Side-chain replacements in a minibinder against an NADPH-dependent oxidoreductase

The target is an NADPH-dependent oxidoreductase from Balneolaceae: MSLIHILSSTDRPGSNALKVSEYASNLIAENAECRIFSLMDFPLADVHGGKYGSTPDSVKEFNESFLEADGFLFVIPEYNGGFPGILKVFFDYLPFPKAMEMVPVSTIGEAAGAFGALRPVEQFEQLLKYRKAYVYPERMFIQRVNDSFDPEKGLSSDLLQDLLESQLRNFPDFVDQIAERKKEKAVS

The starting design is a 66-residue helical minibinder: RELTADEFIYFFDRSILESLIDNPAYFPDPETRRKAFRLLDAMESGDAAGKESDEELVRLFLRALR

Predicted starting complex, target first:
Amino acid sequence: MSLIHILSSTDRPGSNALKVSEYASNLIAENAECRIFSLMDFPLADVHGGKYGSTPDSVKEFNESFLEADGFLFVIPEYNGGFPGILKVFFDYLPFPKAMEMVPVSTIGEAAGAFGALRPVEQFEQLLKYRKAYVYPERMFIQRVNDSFDPEKGLSSDLLQDLLESQLRNFPDFVDQIAERKKEKAVS
Amino acid sequence: RELTADEFIYFFDRSILESLIDNPAYFPDPETRRKAFRLLDAMESGDAAGKESDEELVRLFLRALR
């Protein structure tokens, strides 16, 4: 049984990203082990003052715990047309080059506006591809999240709910396939 | 099978919508084109005016695609 870690990719208290992460974990848990991380717990104060290249122990501990999974789901809000700055800081401290190399990753955008954080998701996917992650093609954009999303019931549109369920129920199989591919390469 | 505004916008994302607005085959009238771009910008907002712009933009597109 694969392990999937979900990142609520903001430090905003009471965020919709965390509520979406919790909802998504229930669907992923049908086919995989699942754990939620939040950037509220990222030790941002410890990296102030340019710690790039000499990573603090608190950041190493967060990253080691986060990275102990077979696959990742990033839940990403839109801040000023992009993803939150804290997500970029977190990503900068992931061990280069191995942390995301050949790792299956999926995304969910969520926004109060009409496009469901499409821009932030696509911007973040560029970073994932640079780090050689396997970006899963099924992704989701939760439009008008304050009106369209119920933390207990999911999306109000049956059509869009079907897409979300497809993503979250099928991603574990992709994660399993990549994990098996890695075992085969490590042996040969 | 009638799509809601959110469903229409999901499948005709901002990039597609902008390209169609710029196409005179669909939007020959410059005033209508300017209105459509203003609605697209308003749709980025999470407030009630933004939500109202979703519906109006979809109506413009349904007429243009006819």

On the target, Met140, Phe141, Leu159, Leu160 and Leu163 form a hydrophobic patch that receives the binder's first helix. A target loop presents Ala114 and Phe115, followed by a helix bearing Leu118, Arg119 and Glu122, while Gln143, Arg144 and Asp147 offer further polar partners. All structures and binding outcomes here are computed, not measured.

The first candidate is p.Phe11Ile + p.Glu44Pro. Binder Phe11 rests on target Leu159 and Leu163; Glu44, in helix 3, meets target Phe115 and pairs with Arg119, though near the like-charged Glu78. For binding, the pair is predicted to be severely detrimental. No reliable complex emerges; lost aromatic packing or a proline-distorted helix could be responsible.

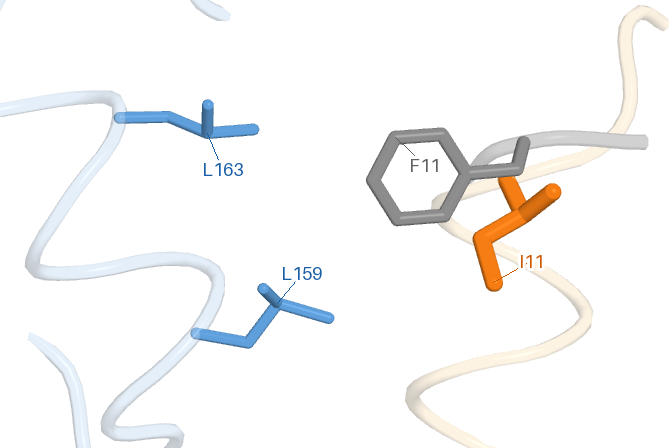
Replacement p.Phe11Ile, overlaid on the earlier pose, with the old side chain gray, the new orange, and target Leu159 and Leu163 blue. In every panel, a dashed line is a polar contact in that particular model; a bond that most other predictions lack is treated as absent in the text.

In p.Ile9Leu + p.Ser53Ala, the original isoleucine lies against target Phe115, and the helix 4 serine has no lasting target partner. The candidate behaves in the model as the working design's equal. Leu9 only grazes Phe115 and binder Phe11 leaves target Leu163, but binder Leu17 reaches Phe115, perhaps compensating.

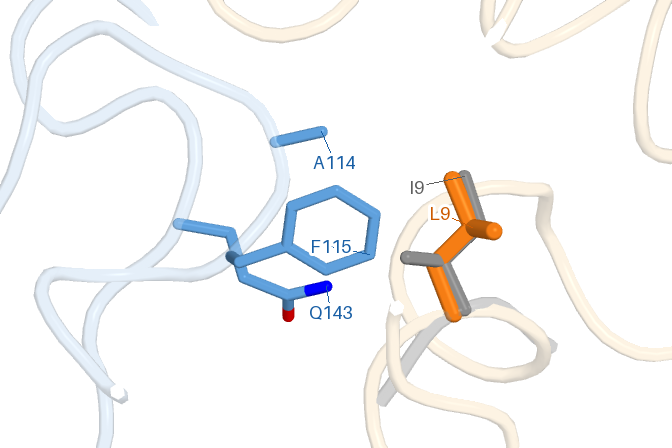
Replacement p.Ile9Leu beside target Ala114, Phe115 and Gln143.

Next, p.Ile9Leu + p.Tyr10His changes that isoleucine and its neighbour, which spans target Met140, Phe141, Gln143, Leu160 and Leu163. This is expected to leave the binder far less able to bind. His10 retains only Met140 and Leu160. Since Leu9 was just tolerated, the smaller, more polar ring is the likely cause.

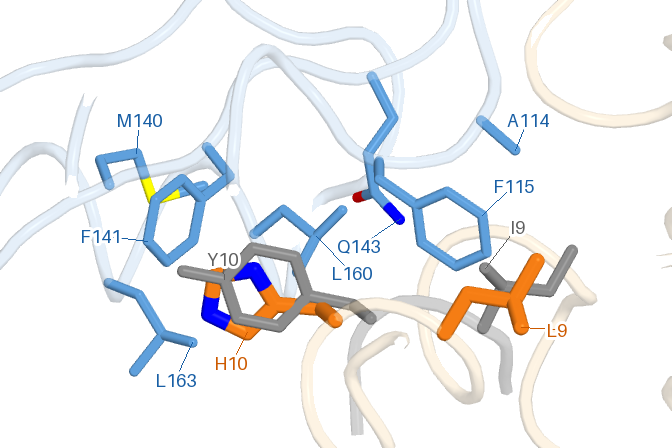
Replacements p.Ile9Leu + p.Tyr10His with target Phe115, Met140, Phe141 and Leu160.

Candidate p.Leu3Ala + p.Glu44Asn alters a loop leucine that brushes target Leu159 and the glutamate paired with Arg119. Against the working design, predicted binding is much weaker. The binder cannot be placed with confidence, so contacts offer no explanation.

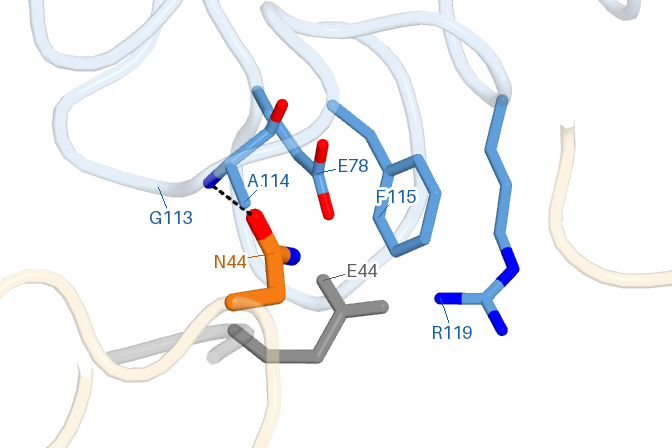
Replacement p.Glu44Asn near target Glu78, Phe115 and Arg119.

Candidate p.Asp6Gln + p.Arg14Glu + p.Met43Ala involves three helices. Asp6 has a backbone hydrogen bond with target Gln143, Arg14 lies on target Phe115 near the like-charged Arg119, and Met43 contacts target Ala114, Phe115 and Arg144. Computed affinity seems about the same as the working design's. Gln6 adds packing on Gln143 and Leu160, binder Glu14 and Glu18 pair with Arg119, and binder Leu40 reaches Phe115. Ala43 keeps the backbone bonds but loses packing on Ala114, possibly offsetting those gains.

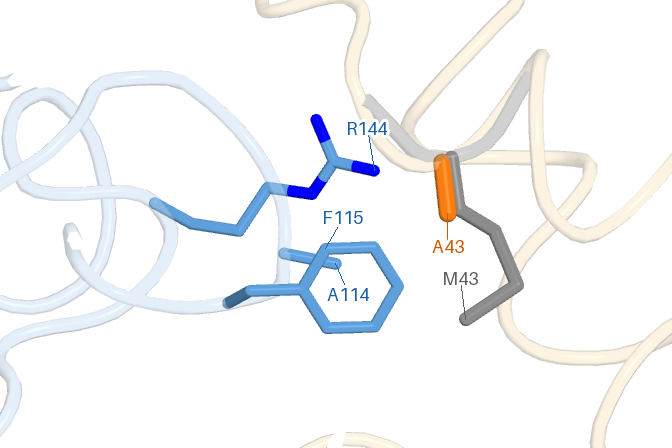
Replacement p.Met43Ala with target Ala114, Phe115 and Arg144.

With p.Arg14Val + p.Glu44Ser, two charged residues beside target Phe115 and Arg119 become neutral. The predicted effect on binding is detrimental. Val14 contacts both, and binder Glu18 and Leu40 engage as before, but Ser44 merely skims target Gly113 and Phe115. Losing the glutamate may outweigh the relief from repulsion.

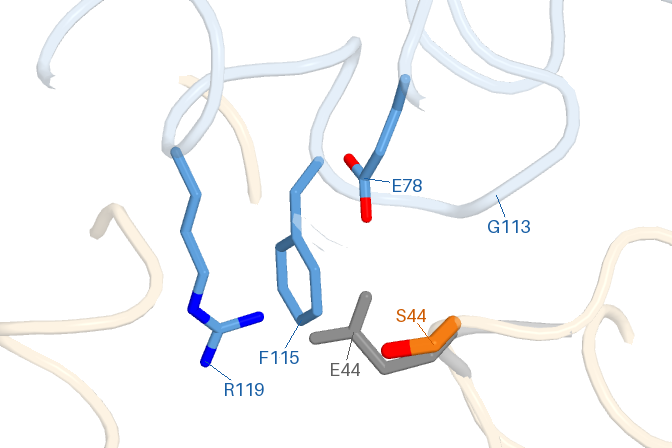
Replacement p.Glu44Ser among target Glu78, Gly113, Phe115 and Arg119.

Candidate p.Phe11Tyr + p.Glu44Phe adds a hydroxyl to the ring on target Leu159 and Leu163 and makes Arg119's acidic partner aromatic. It behaves as a badly compromised binder in the prediction. Without a dependable pose, neither replacement can be singled out.

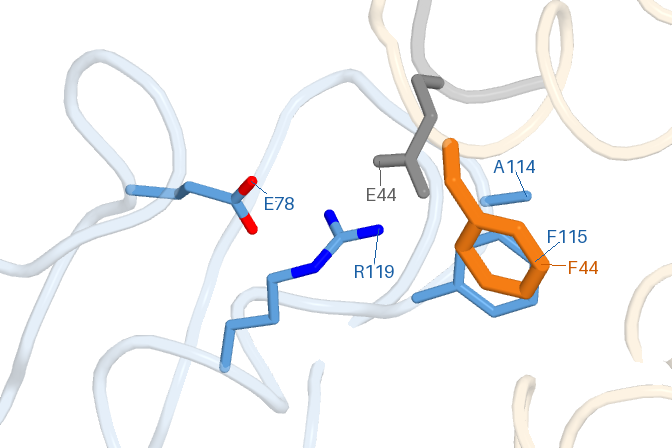
Replacement p.Glu44Phe, overlaid on the earlier pose, with target Glu78, Phe115 and Arg119.

In p.Asp6Ser + p.Glu44Leu, the binder gives up the acids that meet target Gln143 and Arg119, respectively. It is expected to be much less able to bind. Ser6 preserves the backbone bond, and binder Leu44 and Leu40 touch target Phe115, but the salt bridge is gone. Hydrophobic contact apparently cannot stand in for Glu44.

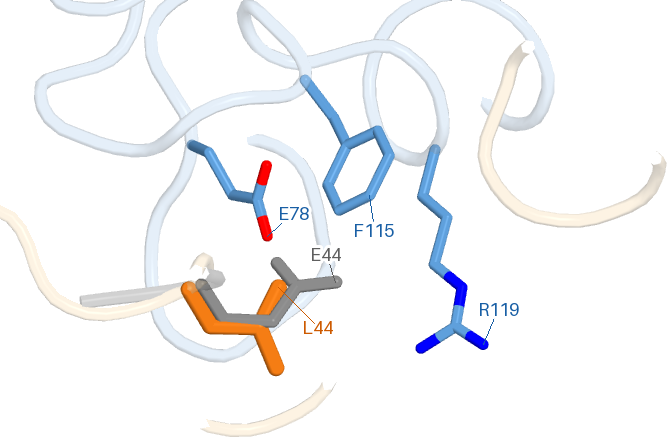
Replacement p.Glu44Leu facing target Glu78, Phe115 and Arg119.

Candidate p.Phe11Met + p.Glu44Leu again removes that glutamate, along with the ring on target Leu159 and Leu163. Relative to the working design, still the starting sequence, modelled binding is far weaker. No trustworthy pose shows whether flexible methionine can fill the ring's place.

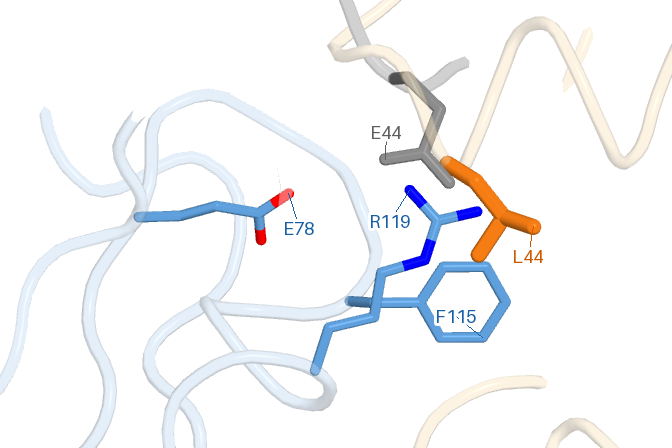
Replacement p.Glu44Leu with target Glu78, Phe115 and Arg119.

Candidate p.Asp6Gln + p.Ile9Leu + p.Arg14Glu revisits the aspartate at target Gln143, the isoleucine on Phe115 and the arginine near Arg119. Its predicted affinity is higher, and it becomes the working design. Gln6 lies against target Gln143 and Leu160. Binder Leu9, Leu17 and Leu40 gather on Phe115 as Glu44 leaves it, and Glu14 and Glu18 form salt bridges with Arg119. Matched charges and fuller packing probably cooperate, since each replacement also appeared in a neutral candidate.

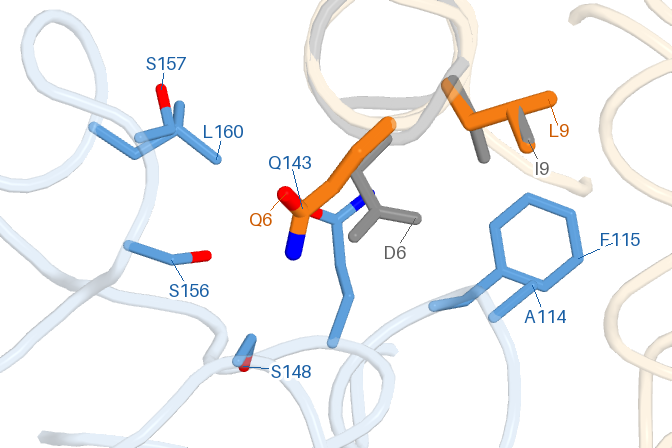
Replacements p.Asp6Gln + p.Ile9Leu beside target Phe115, Gln143 and Leu160.

On that background comes p.Met43Ala + p.Phe61Val. The methionine covers target Ala114 and Phe115; the helix 4 phenylalanine has no regular target contact. For binding, the pair is computed to be beneficial, and both are carried forward. Ala43 keeps Phe115 and the backbone bonds to target Ala114 and Arg144, while binder Glu44 returns to Phe115, clear of target Glu78. Reduced repulsion may help, but neither replacement can be credited alone.

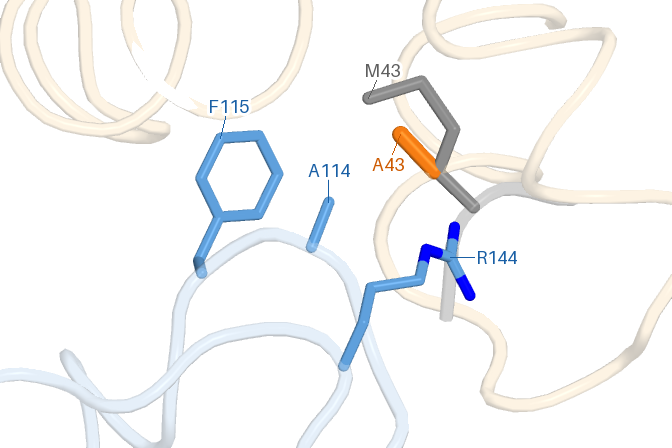
Replacement p.Met43Ala next to target Ala114, Phe115 and Arg144.

Within helix 4, p.Asp54Ser + p.Val58Ala replaces an aspartate paired with target Arg144 and a valine lacking any steady target partner. The modelled candidate binds much like the working design, which stays. Ser54 only brushes target Ala114, binder Gly46 takes over Ala43's backbone bond to Arg144, and binder Glu44 trades Phe115 and Arg119 for proximity to Glu78. Both lost salt bridges seem dispensable in this setting.

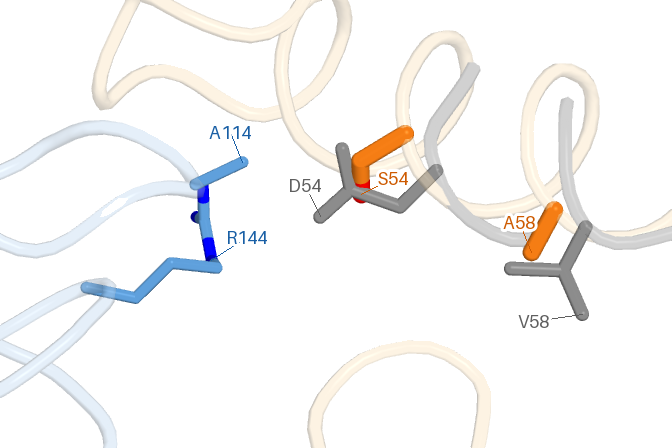
Replacements p.Asp54Ser + p.Val58Ala with target Ala114 and Arg144.

Candidate p.Glu14Arg + p.Asp54Ala changes acids paired with target Arg119 and Arg144. It is predicted to leave the binder less able to bind. Arg14 again faces a like charge, Ala54 makes no lasting contact, and binder Gly50 and Lys51 lose their bonds to target Arg144 and Asp147, respectively. With Ser54 tolerated, the charge reversal is the likelier cause, though alanine may also loosen helix 4's hold.

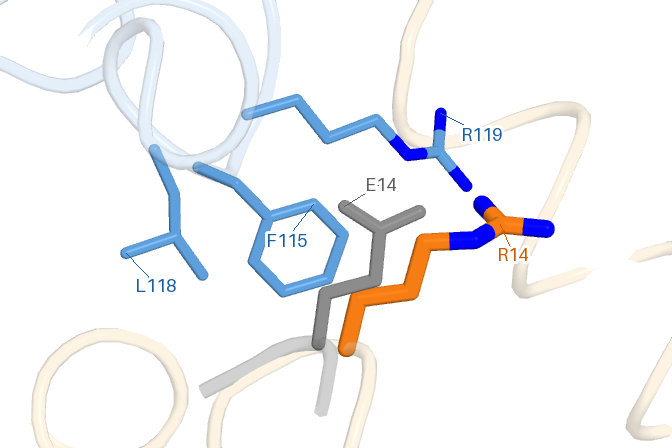
Replacement p.Glu14Arg near target Phe115, Leu118 and Arg119.

In p.Ser15Asn + p.Asp47Thr, both old residues are peripheral: the helix 2 serine grazes target Leu118, and the loop aspartate grazes Arg144. Against the working design, predicted binding is stronger, and both replacements are kept. Asn15 hydrogen-bonds to target Glu122, whereas Thr47 remains marginal. The amide's longer reach plausibly explains the gain, although it is not tested alone.

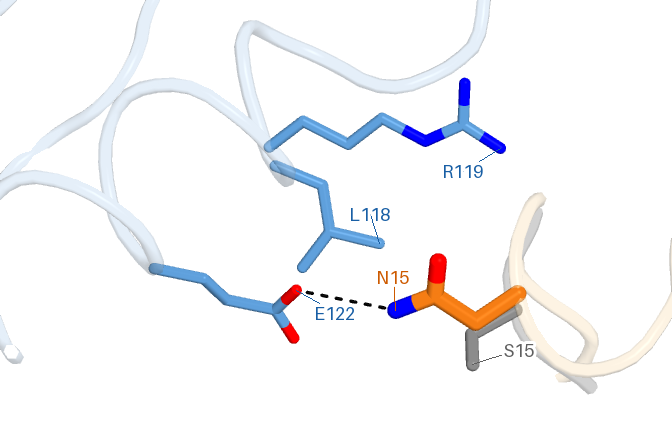
Replacement p.Ser15Asn with target Leu118, Arg119 and Glu122.

Candidate p.Asn15Gln + p.Lys51Ser + p.Asp54Ser lengthens the amide at target Glu122 and removes the charged partners of target Asp147 and Arg144. Computed affinity appears far lower than the working design's. Gln15 keeps the hydrogen bond and adds target Leu118, but both helix 4 salt bridges vanish, along with binder Gly50's bond to Arg144. Given the earlier tolerance of Ser54, suspicion falls on losing Lys51, alone or together with Asp54.

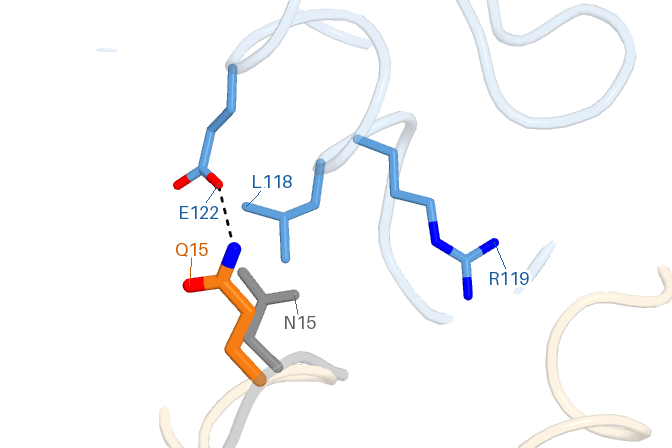
Replacement p.Asn15Gln beside target Leu118, Arg119 and Glu122.

The best design carries p.Asp6Gln + p.Ile9Leu + p.Arg14Glu + p.Ser15Asn + p.Met43Ala + p.Asp47Thr + p.Phe61Val. It has a confidently modelled interface and is predicted to bind far better than the start: RELTAQEFLYFFDENILESLIDNPAYFPDPETRRKAFRLLDAAESGTAAGKESDEELVRLVLRALR

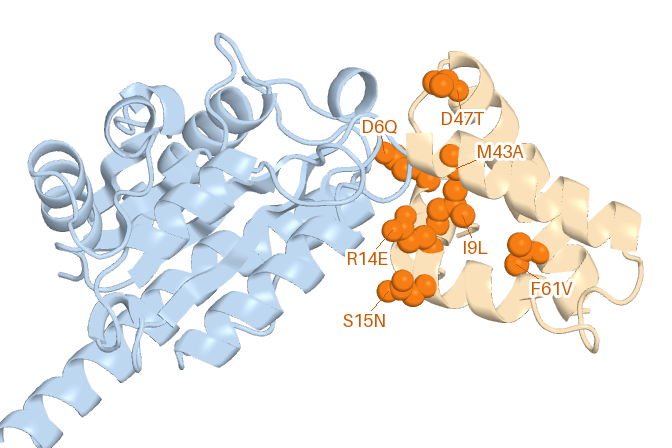
The final complex, with the target pale blue, the binder pale orange, and side chains that differ from the start as orange spheres.

For this target, the predictions favor aromatic binder residues Tyr10 and Phe11 on the hydrophobic patch, flanked by Gln6 and by the untested Glu7, which hydrogen-bonds to target Ser157. They favor leucines at binder positions 9, 17 and 40 around target Phe115, acids at 14 and 18 facing Arg119, and a hydrogen-bonding amide at 15 for Glu122. Alanine suffices at binder position 43, where the backbone bonds to target Ala114, and Lys51, against target Arg144 and Asp147, appears to matter more than Asp54.

The predictions argue against histidine at binder position 10, a positive charge at 14, and stripping both charges from 51 and 54. They also favor keeping Glu44: every candidate replacing it fares worse, although none changes it alone and its salt bridge is absent from the final model.